A leucine on a strand of the target, an acyltransferase from Hymenobacteraceae, offered a hydrophobic foothold to two heavy-chain loops of the antibody Fv studied here. The rest of the site was drawn mainly from the end of that strand, the loop after it and nearby helices.

Target sequence: MKIIEPATTEQFEQYYRLRYQALREPWGQPEGSERLDDDASAIHAMLMNDAGEAVGVCRLHLNTLQEGQLRLMGIRKDQQGKQLGNKLIRYLEERARALGAERMTLEARDYAVNFYRRNGYEVVEKTYLLFGSIQHYRMAKQL

Starting Fv: VH: EVTLKESGPALVKPTQTLTLTCTFSGFSLSIPAYYVGWIRQPPGKALEWLANIYANDDNKYNPSLKNRLTISKDTSKNQVVLTMTNMDPVDTATYYCARGISHIILVWGQGTMVTVSS VL: DIQMTQSPSSLSASVGDRVTITCLASEDIDLKLAWYQQKPGKAPKLLIYAASRLASGVPSRFSGSGSGTDYTLTISSLQPEDFATYYCQQSYSTPFTFGGGTKVEIK

Computed backbone of the complex, before any changes:
Amino acid sequence: MKIIEPATTEQFEQYYRLRYQALREPWGQPEGSERLDDDASAIHAMLMNDAGEAVGVCRLHLNTLQEGQLRLMGIRKDQQGKQLGNKLIRYLEERARALGAERMTLEARDYAVNFYRRNGYEVVEKTYLLFGSIQHYRMAKQL
Amino acid sequence: EVTLKESGPALVKPTQTLTLTCTFSGFSLSIPAYYVGWIRQPPGKALEWLANIYANDDNKYNPSLKNRLTISKDTSKNQVVLTMTNMDPVDTATYYCARGISHIILVWGQGTMVTVSS
Amino acid sequence: DIQMTQSPSSLSASVGDRVTITCLASEDIDLKLAWYQQKPGKAPKLLIYAASRLASGVPSRFSGSGSGTDYTLTISSLQPEDFATYYCQQSYSTPFTFGGGTKVEIK
Repeated sequence: MKIIEPATTEQFEQYYRLRYQALREPWGQPEGSERLDDDASAIHAMLMNDAGEAVGVCRLHLNTLQEGQLRLMGIRKDQQGKQLGNKLIRYLEERARALGAERMTLEARDYAVNFYRRNGYEVVEKTYLLFGSIQHYRMAKQL
Repeated sequence: EVTLKESGPALVKPTQTLTLTCTFSGFSLSIPAYYVGWIRQPPGKALEWLANIYANDDNKYNPSLKNRLTISKDTSKNQVVLTMTNMDPVDTATYYCARGISHIILVWGQGTMVTVSS
Repeated sequence: DIQMTQSPSSLSASVGDRVTITCLASEDIDLKLAWYQQKPGKAPKLLIYAASRLASGVPSRFSGSGSGTDYTLTISSLQPEDFATYYCQQSYSTPFTFGGGTKVEIK
């Protein structure tokens, strides 16, 4: 498996399709809800299997020159539970370090909190309810 | 150190096309986290955002001007070019390029004054 | 378009005064607000981002507060170098609009 940063129209189509399927479609959200206005200033990472299929996605943006934020981690359903998200986290943490970031933050869905703990993140606070049902927690890590 | 410098004509006639170049150093626009934007300020008036260019070319334009604006880049030369068609005396302003991340404009160029008159 | 209404448009103050400037957004901008200082003939300089975070190298007498639609820049003790025009800008949605500015003048 290898990580790429999408660059072509086809790569971005795979990227956003997986983001939608993992993070929006199960909650009945419309097509297009997977796209954010600030995606243009984010670093997008896509985990590809040997068949050239996207199996994981995540993005990084900078809140400040010293603080990065991970958002929109999605793993293809049939690939969950295989620790593939760890690869995306490590990749984007290194990208953030290279940009001078000293810390990372994220908003974890309630069922993902332990996954991020295993990656060195600690809960800072309970934050918001997405789609009326998905509790989120802010988590942080020193890089 | 990040620096940006605007260059282009100081005087443009009505209906002509303005072309401005932003030459920058201290960062690369091939890095997706950064963007370069253009902002203008008419004499004695408020700032107006014009356009942003990003590494992936998902560029953003002020909707009120979008039919008149084109933004492009040459990452090998660390340059961004803004083109604005059909100039009018109301477009007289100081034009700034700037570097930002995410939601923040971090560093501004010194600006270049463009006067539009016959 | 999100309109940014900045008040007052100008004010006169003495060195040592506490100065407050307000910025009202036409809709909730979720803390996506920056404050810039501009001196005559110069480019703007970032003071505050994310409504309340101090930019690097900016003196601690500057502070920002607010949420939703209502935002405030405060200068706790005005210094001679603070006489300038101040602008807010929202970065919640395009077009990224600025307030009309507040000119701070010596009394």

All structures, and all verdicts on whether binding rose, fell or held, were computed rather than measured. Residues are numbered sequentially along each chain. Each trial altered the best design so far, called the reference, and was compared with it.

## Trial 1: heavy-chain Pro32Phe

Heavy-chain Pro32, in CDR-H1, rested against target Ile43. With Pro32Phe, predicted binding came out far weaker than for the reference. The variant could not be placed reliably on the target, possibly because phenylalanine needed more room or the loop depended on proline's rigidity.

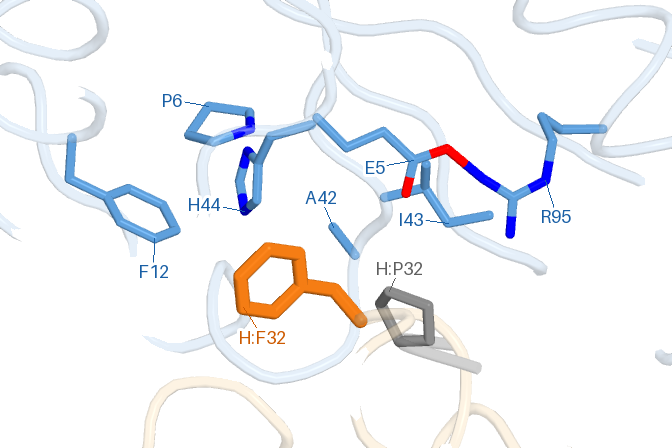
Heavy-chain Pro32Phe is shown near target Ile43 and Arg95, with the old side chain gray, the new one orange and target residues blue. Throughout, dashed lines are the polar contacts of just the one model drawn; the text counts only contacts that most of the models share.

## Trial 2: heavy-chain Ser102Phe

Heavy-chain Ser102, in CDR-H3, lightly touched target Asp38, Ser41, His61 and Leu62. The computed verdict on Ser102Phe was a severely impaired binder. No dependable complex emerged, suggesting that a space bordered by these residues could not accept an aromatic ring.

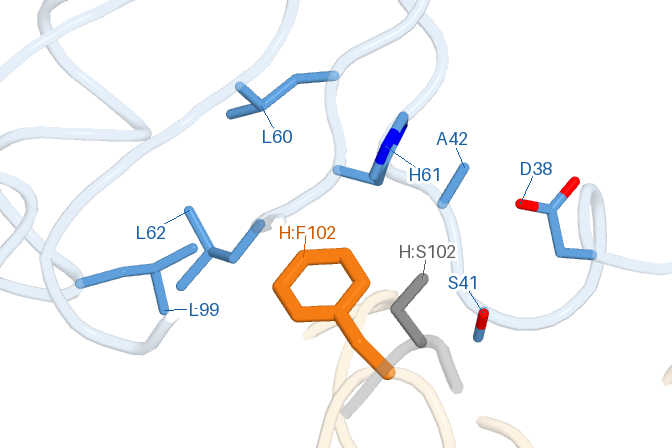
Heavy-chain Ser102Phe is shown with target Asp38, Ser41, His61 and Leu62.

## Trial 3: heavy-chain Ala33Gly

Heavy-chain Ala33, in CDR-H1, lay against the target's strand leucine, Leu62. The Fv with Ala33Gly was expected to bind far less avidly than the reference. Its position on the target became uncertain. Glycine removes a methyl group and loosens the backbone, and either effect could have been responsible.

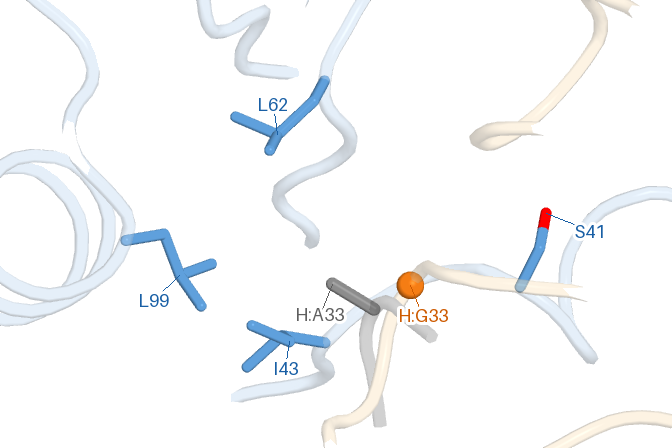
Heavy-chain Ala33Gly is shown with target Ile43, Leu62 and Leu99.

## Trial 4: light-chain Ala55Leu

Light-chain Ala55, in CDR-L2, made no persistent contact with the target. Introduced into the Fv, Ala55Leu gave a greatly improved predicted affinity. Leucine made no persistent contact either, so contacts did not explain the gain, although better packing within the Fv was one possibility. This variant became the reference.

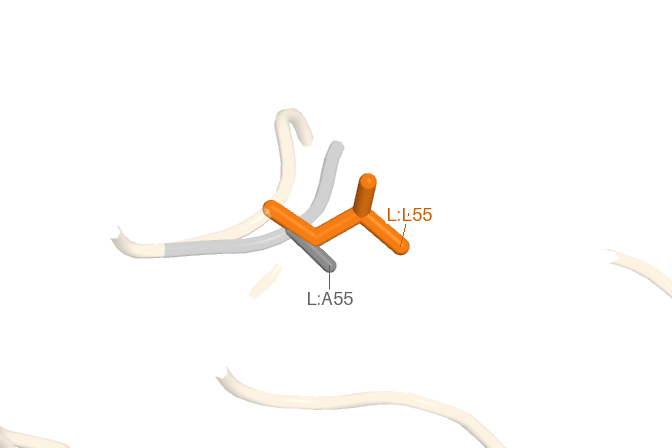
Light-chain Ala55Leu is shown with the old binder laid onto the new pose and no target residue near enough to draw.

## Trial 5: heavy-chain Pro32Ser

Serine replaced the heavy-chain proline that met target Ile43. Edited by Pro32Ser, the Fv was predicted to bind much less strongly. Serine still reached Ile43, and heavy-chain Ala33 joined it there. Since both a small and a large replacement fared badly, proline's ring and its restraint on the loop probably mattered.

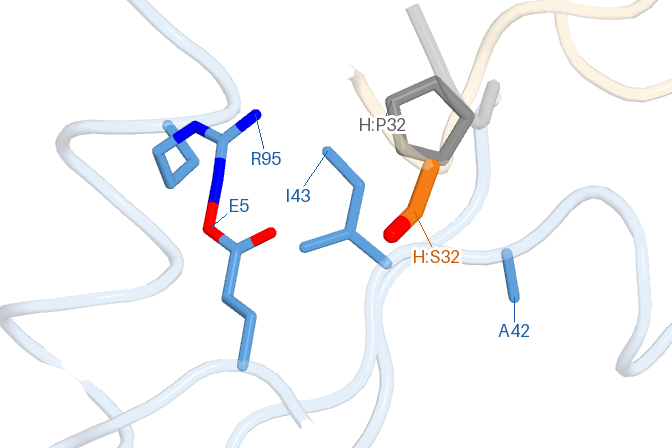
Heavy-chain Pro32Ser is shown with target Ala42, Ile43 and Arg95.

## Trial 6: heavy-chain Ile104Thr

Heavy-chain Ile104, in CDR-H3, only grazed target Asn63. With Ile104Thr, modelled binding came out far weaker than for the reference. Threonine grazed the same residue, leaving the loss unexplained by contacts. The larger, nonpolar isoleucine may have supported the loop's shape.

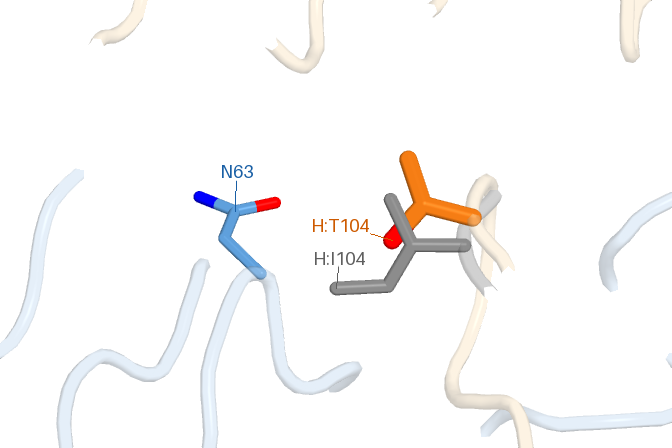
Heavy-chain Ile104Thr is shown beside target Asn63.

## Trial 7: heavy-chain Tyr54Asn

Heavy-chain Tyr54, in CDR-H2, covered Ala40 and Ser41 on a target helix. The Tyr54Asn variant was predicted to be a greatly impaired binder. It had no well-defined binding arrangement. A broad ring can lie across such small residues, and the short, polar asparagine probably could not replace that surface.

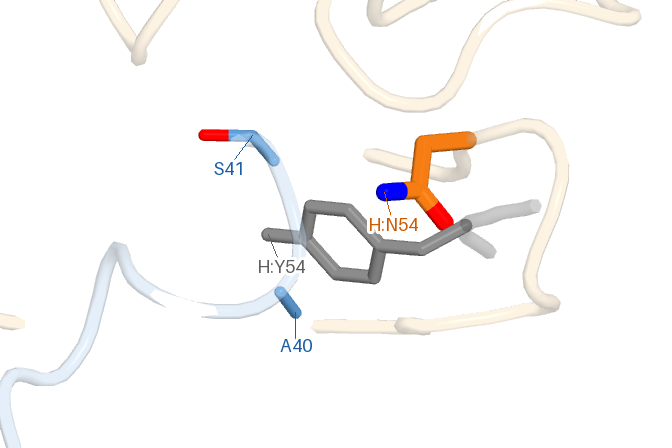
Heavy-chain Tyr54Asn is shown with target Ala40 and Ser41.

## Trial 8: heavy-chain Ile101Val

Heavy-chain Ile101, in CDR-H3, contacted target Leu62, Thr64 and Leu65. The Fv with Ile101Val was expected to bind about as avidly as the reference. Valine kept Leu62 and Thr64 but lost Leu65, while heavy-chain Ile104 gained contact with target Thr64, perhaps compensating. The substitution was not kept.

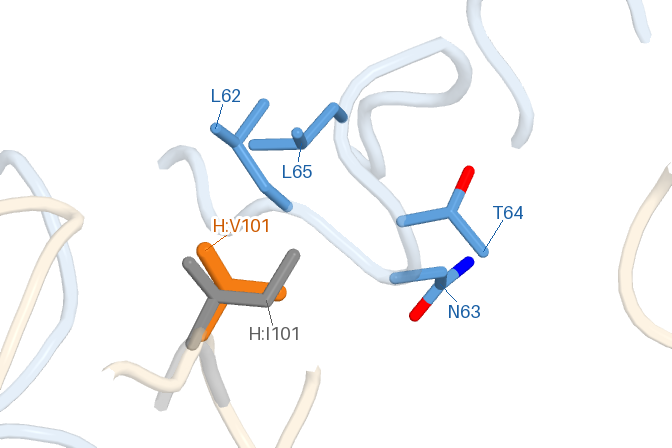
Heavy-chain Ile101Val is shown with target Leu62, Thr64 and Leu65.

## Trial 9: heavy-chain Arg99Leu

Heavy-chain Arg99, at the base of CDR-H3, just brushed target Leu65. Introducing Arg99Leu improved the predicted affinity. The new leucine also only brushed Leu65, but contacts shifted elsewhere. Heavy-chain Tyr34 and Tyr35 met target Leu62 and Ser41, respectively, and heavy-chain Lys60 hydrogen-bonded to the backbone of target Asp37. Heavy-chain Asp58 left target Ala40, and heavy-chain Ile101 left target Leu65. Removing a charge near a hydrophobic patch may have let the loops settle differently. This variant became the reference.

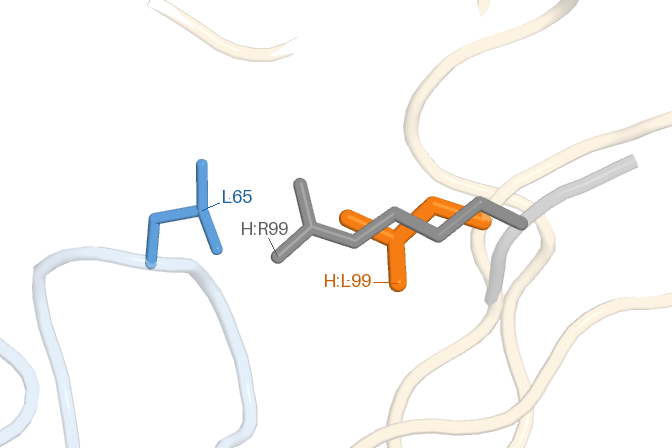
Heavy-chain Arg99Leu is shown beside target Leu65.

## Trial 10: heavy-chain Leu106Tyr

Heavy-chain Leu106, in CDR-H3, leaned on target Leu65. Edited by Leu106Tyr, the Fv was predicted to bind about as strongly. Tyrosine reached both Thr64 and Leu65 of the target, but heavy-chain Ser102 lost its packing against target His61. These changes may have offset each other, and leucine was retained.

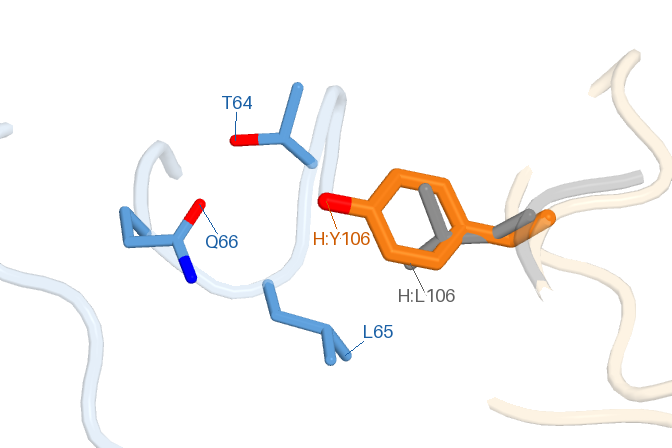
Heavy-chain Leu106Tyr is shown with target Thr64, Leu65 and Gln66.

## Trial 11: heavy-chain Ala33Gly

In the updated reference, heavy-chain Ala33 still sat against target Leu62. With Ala33Gly, computed binding again came out far weaker. This time the contacts could be followed: glycine only skimmed target Ser41, and heavy-chain Tyr35 and Tyr54 lost their packing on that helix. Heavy-chain Tyr34 and Leu106 gained target Leu65 and Thr64, respectively. Alanine therefore seemed to help seat the surrounding loops.

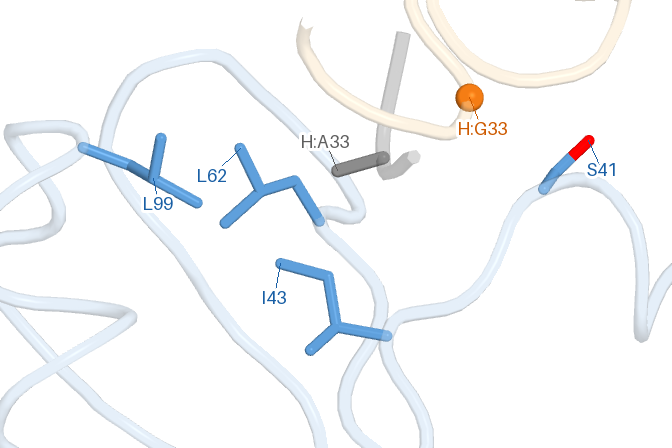
Heavy-chain Ala33Gly is shown with target Ser41, Ile43 and Leu62.

## Trial 12: heavy-chain Tyr34Trp

Heavy-chain Tyr34, in CDR-H1, pressed against target Leu62. The computed verdict on Tyr34Trp was a much poorer binder. No trustworthy placement was found, perhaps because the wider indole ring did not fit where tyrosine had.

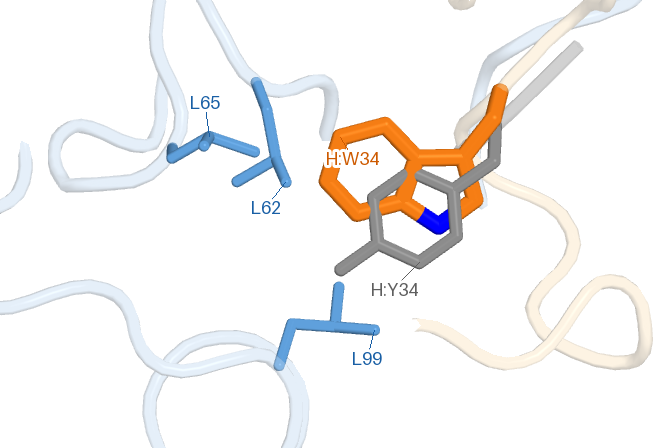
Heavy-chain Tyr34Trp is shown with target Leu62, Leu65 and Leu99.

## Trial 13: heavy-chain Tyr34Arg and Leu99Val

Heavy-chain Tyr34 contacted target Leu62, while heavy-chain Leu99 scarcely reached target Leu65. The Fv with Tyr34Arg and Leu99Val was expected to bind far less avidly than the reference. The complex could not be modelled with confidence. A charge among the target's leucines was a plausible cause, but the shorter valine could also have contributed.

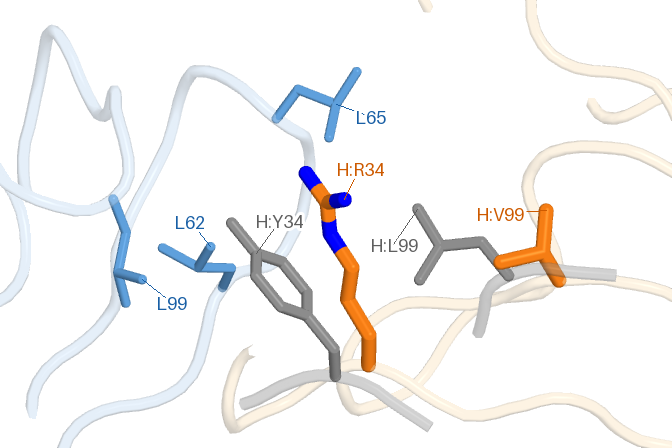
Heavy-chain Tyr34Arg and Leu99Val are shown with target Leu62, Leu65 and Leu99.

## Trial 14: light-chain Tyr49His and Arg53Thr

Light-chain Tyr49, in the framework, lay against target Asn63 and Thr64. Light-chain Arg53, in CDR-L2, formed a salt bridge with target Glu67 but also sat near the like charge of target Arg138. Introduced together, Tyr49His and Arg53Thr improved the predicted affinity.

Histidine contacted target Thr64 and Leu65 and hydrogen-bonded to the Leu65 backbone, while the new threonine met Thr64. In the heavy chain, Lys60 gained a salt bridge to target Asp37, Ser102 gained a hydrogen bond to the target Leu62 backbone, and Asp58 regained target Ala40. Some CDR-H1 contacts with target Leu62 and Leu99 were lost. New polar bonds and relief of repulsion probably outweighed the losses, though neither substitution could be credited alone. Both were carried forward.

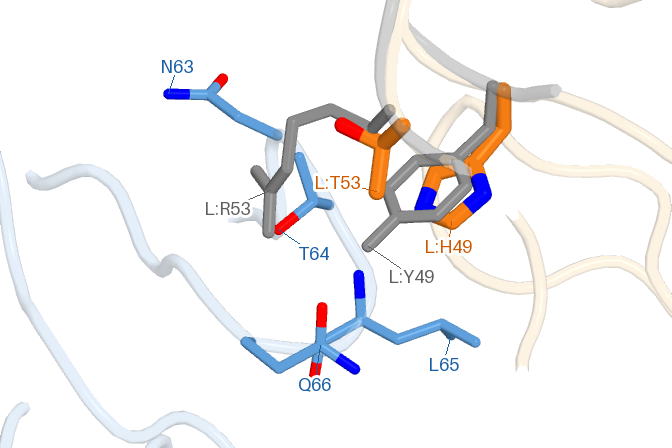
Light-chain Tyr49His and Arg53Thr are shown with target Asn63, Thr64 and Leu65, the old binder laid onto the new pose.

## Trial 15: heavy-chain Ser102Lys and light-chain Ser93Tyr

Heavy-chain Ser102 hydrogen-bonded to the target Leu62 backbone, and light-chain Ser93, in CDR-L3, grazed target Asp37. Edited by Ser102Lys and Ser93Tyr, the Fv was predicted to bind much less strongly. Lysine traded the backbone bond for a hydrogen bond to target His61 and contact with target Asp38, while tyrosine found no steady partner. CDR-H1 recovered contacts, but heavy-chain Lys60 lost its salt bridge and heavy-chain Ile104 left target Thr64 and Leu65. Crowding by lysine would agree with the Ser102Phe result, although the two substitutions were not separated.

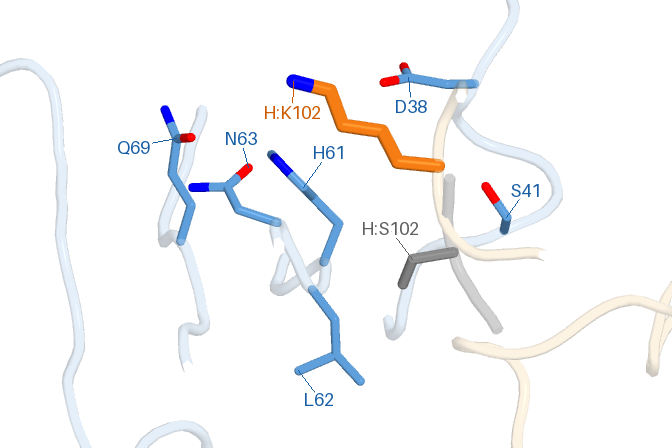
Heavy-chain Ser102Lys is shown with target Asp38, His61 and Leu62.

## Trial 16: light-chain Thr53Val

Light-chain Thr53 rested on target Thr64. With Thr53Val, predicted binding came out about equal to the reference. The similarly shaped valine kept that contact, suggesting that the hydroxyl added little. Threonine stayed.

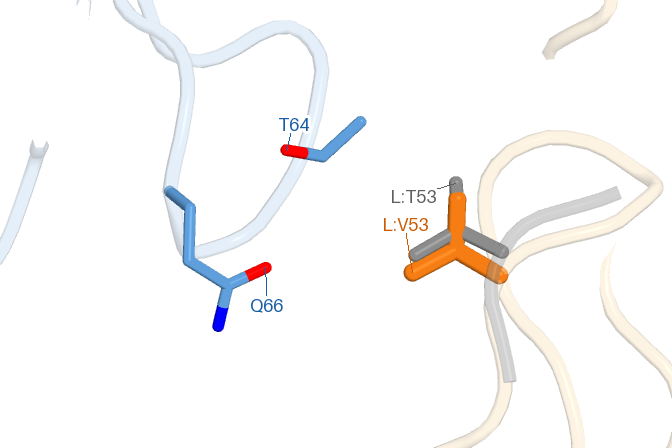
Light-chain Thr53Val is shown with target Thr64 and Gln66.

## Trial 17: heavy-chain His103Ala and Leu106Phe

In heavy-chain CDR-H3, His103 touched and hydrogen-bonded to target Asp38, and Leu106 met target Leu65. The variant with His103Ala and Leu106Phe was predicted to be severely impaired. Alanine made no lasting contact, and phenylalanine only skimmed Leu65. Some hydrophobic contacts appeared elsewhere, but the heavy-chain Lys60 salt bridge and Ser102 hydrogen bond disappeared. Because tyrosine had been tolerated at position 106, losing histidine seemed the likelier cause, though no variant isolated it.

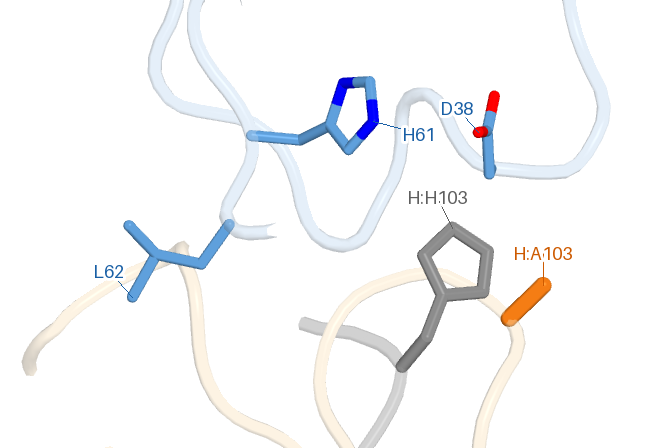
Heavy-chain His103Ala is shown with target Asp38, His61 and Leu62.

## What the predictions favored

The best design came from trial 14 and carried heavy-chain Arg99Leu with light-chain Tyr49His, Arg53Thr and Ala55Leu. It was predicted to bind far better than the starting Fv, through a confidently modelled interface.

Final Fv: VH: EVTLKESGPALVKPTQTLTLTCTFSGFSLSIPAYYVGWIRQPPGKALEWLANIYANDDNKYNPSLKNRLTISKDTSKNQVVLTMTNMDPVDTATYYCALGISHIILVWGQGTMVTVSS VL: DIQMTQSPSSLSASVGDRVTITCLASEDIDLKLAWYQQKPGKAPKLLIHAASTLLSGVPSRFSGSGSGTDYTLTISSLQPEDFATYYCQQSYSTPFTFGGGTKVEIK

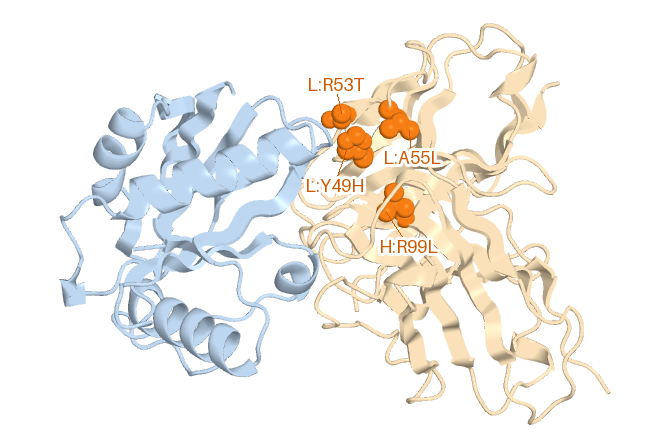
The final complex is shown with the target pale blue, the binder pale orange and side chains that differ from the start as orange spheres.

Against target Ile43, Leu62 and Leu99, the predictions favored a rigid proline, a small alanine and a tyrosine at heavy-chain positions 32 to 34, with the ring of heavy-chain Tyr54 over target Ala40 and Ser41. Target Thr64 and Leu65 suited hydrophobic heavy-chain Ile104 and Leu106, alongside light-chain His49 and a small, uncharged residue at light-chain 53. Polar anchors completed the site: heavy-chain Ser102 to the target Leu62 backbone, heavy-chain His103 to target Asp38, and heavy-chain Lys60 and light-chain Thr94 to target Asp37.

Leucine was favored at light-chain 55 and heavy-chain 99 despite little or no target contact. In the heavy chain, the predictions tolerated valine at 101 and tyrosine at 106, but disfavored replacing Pro32 or Tyr34, glycine at 33, bulk at 102, and smaller polar residues at 54 or 104.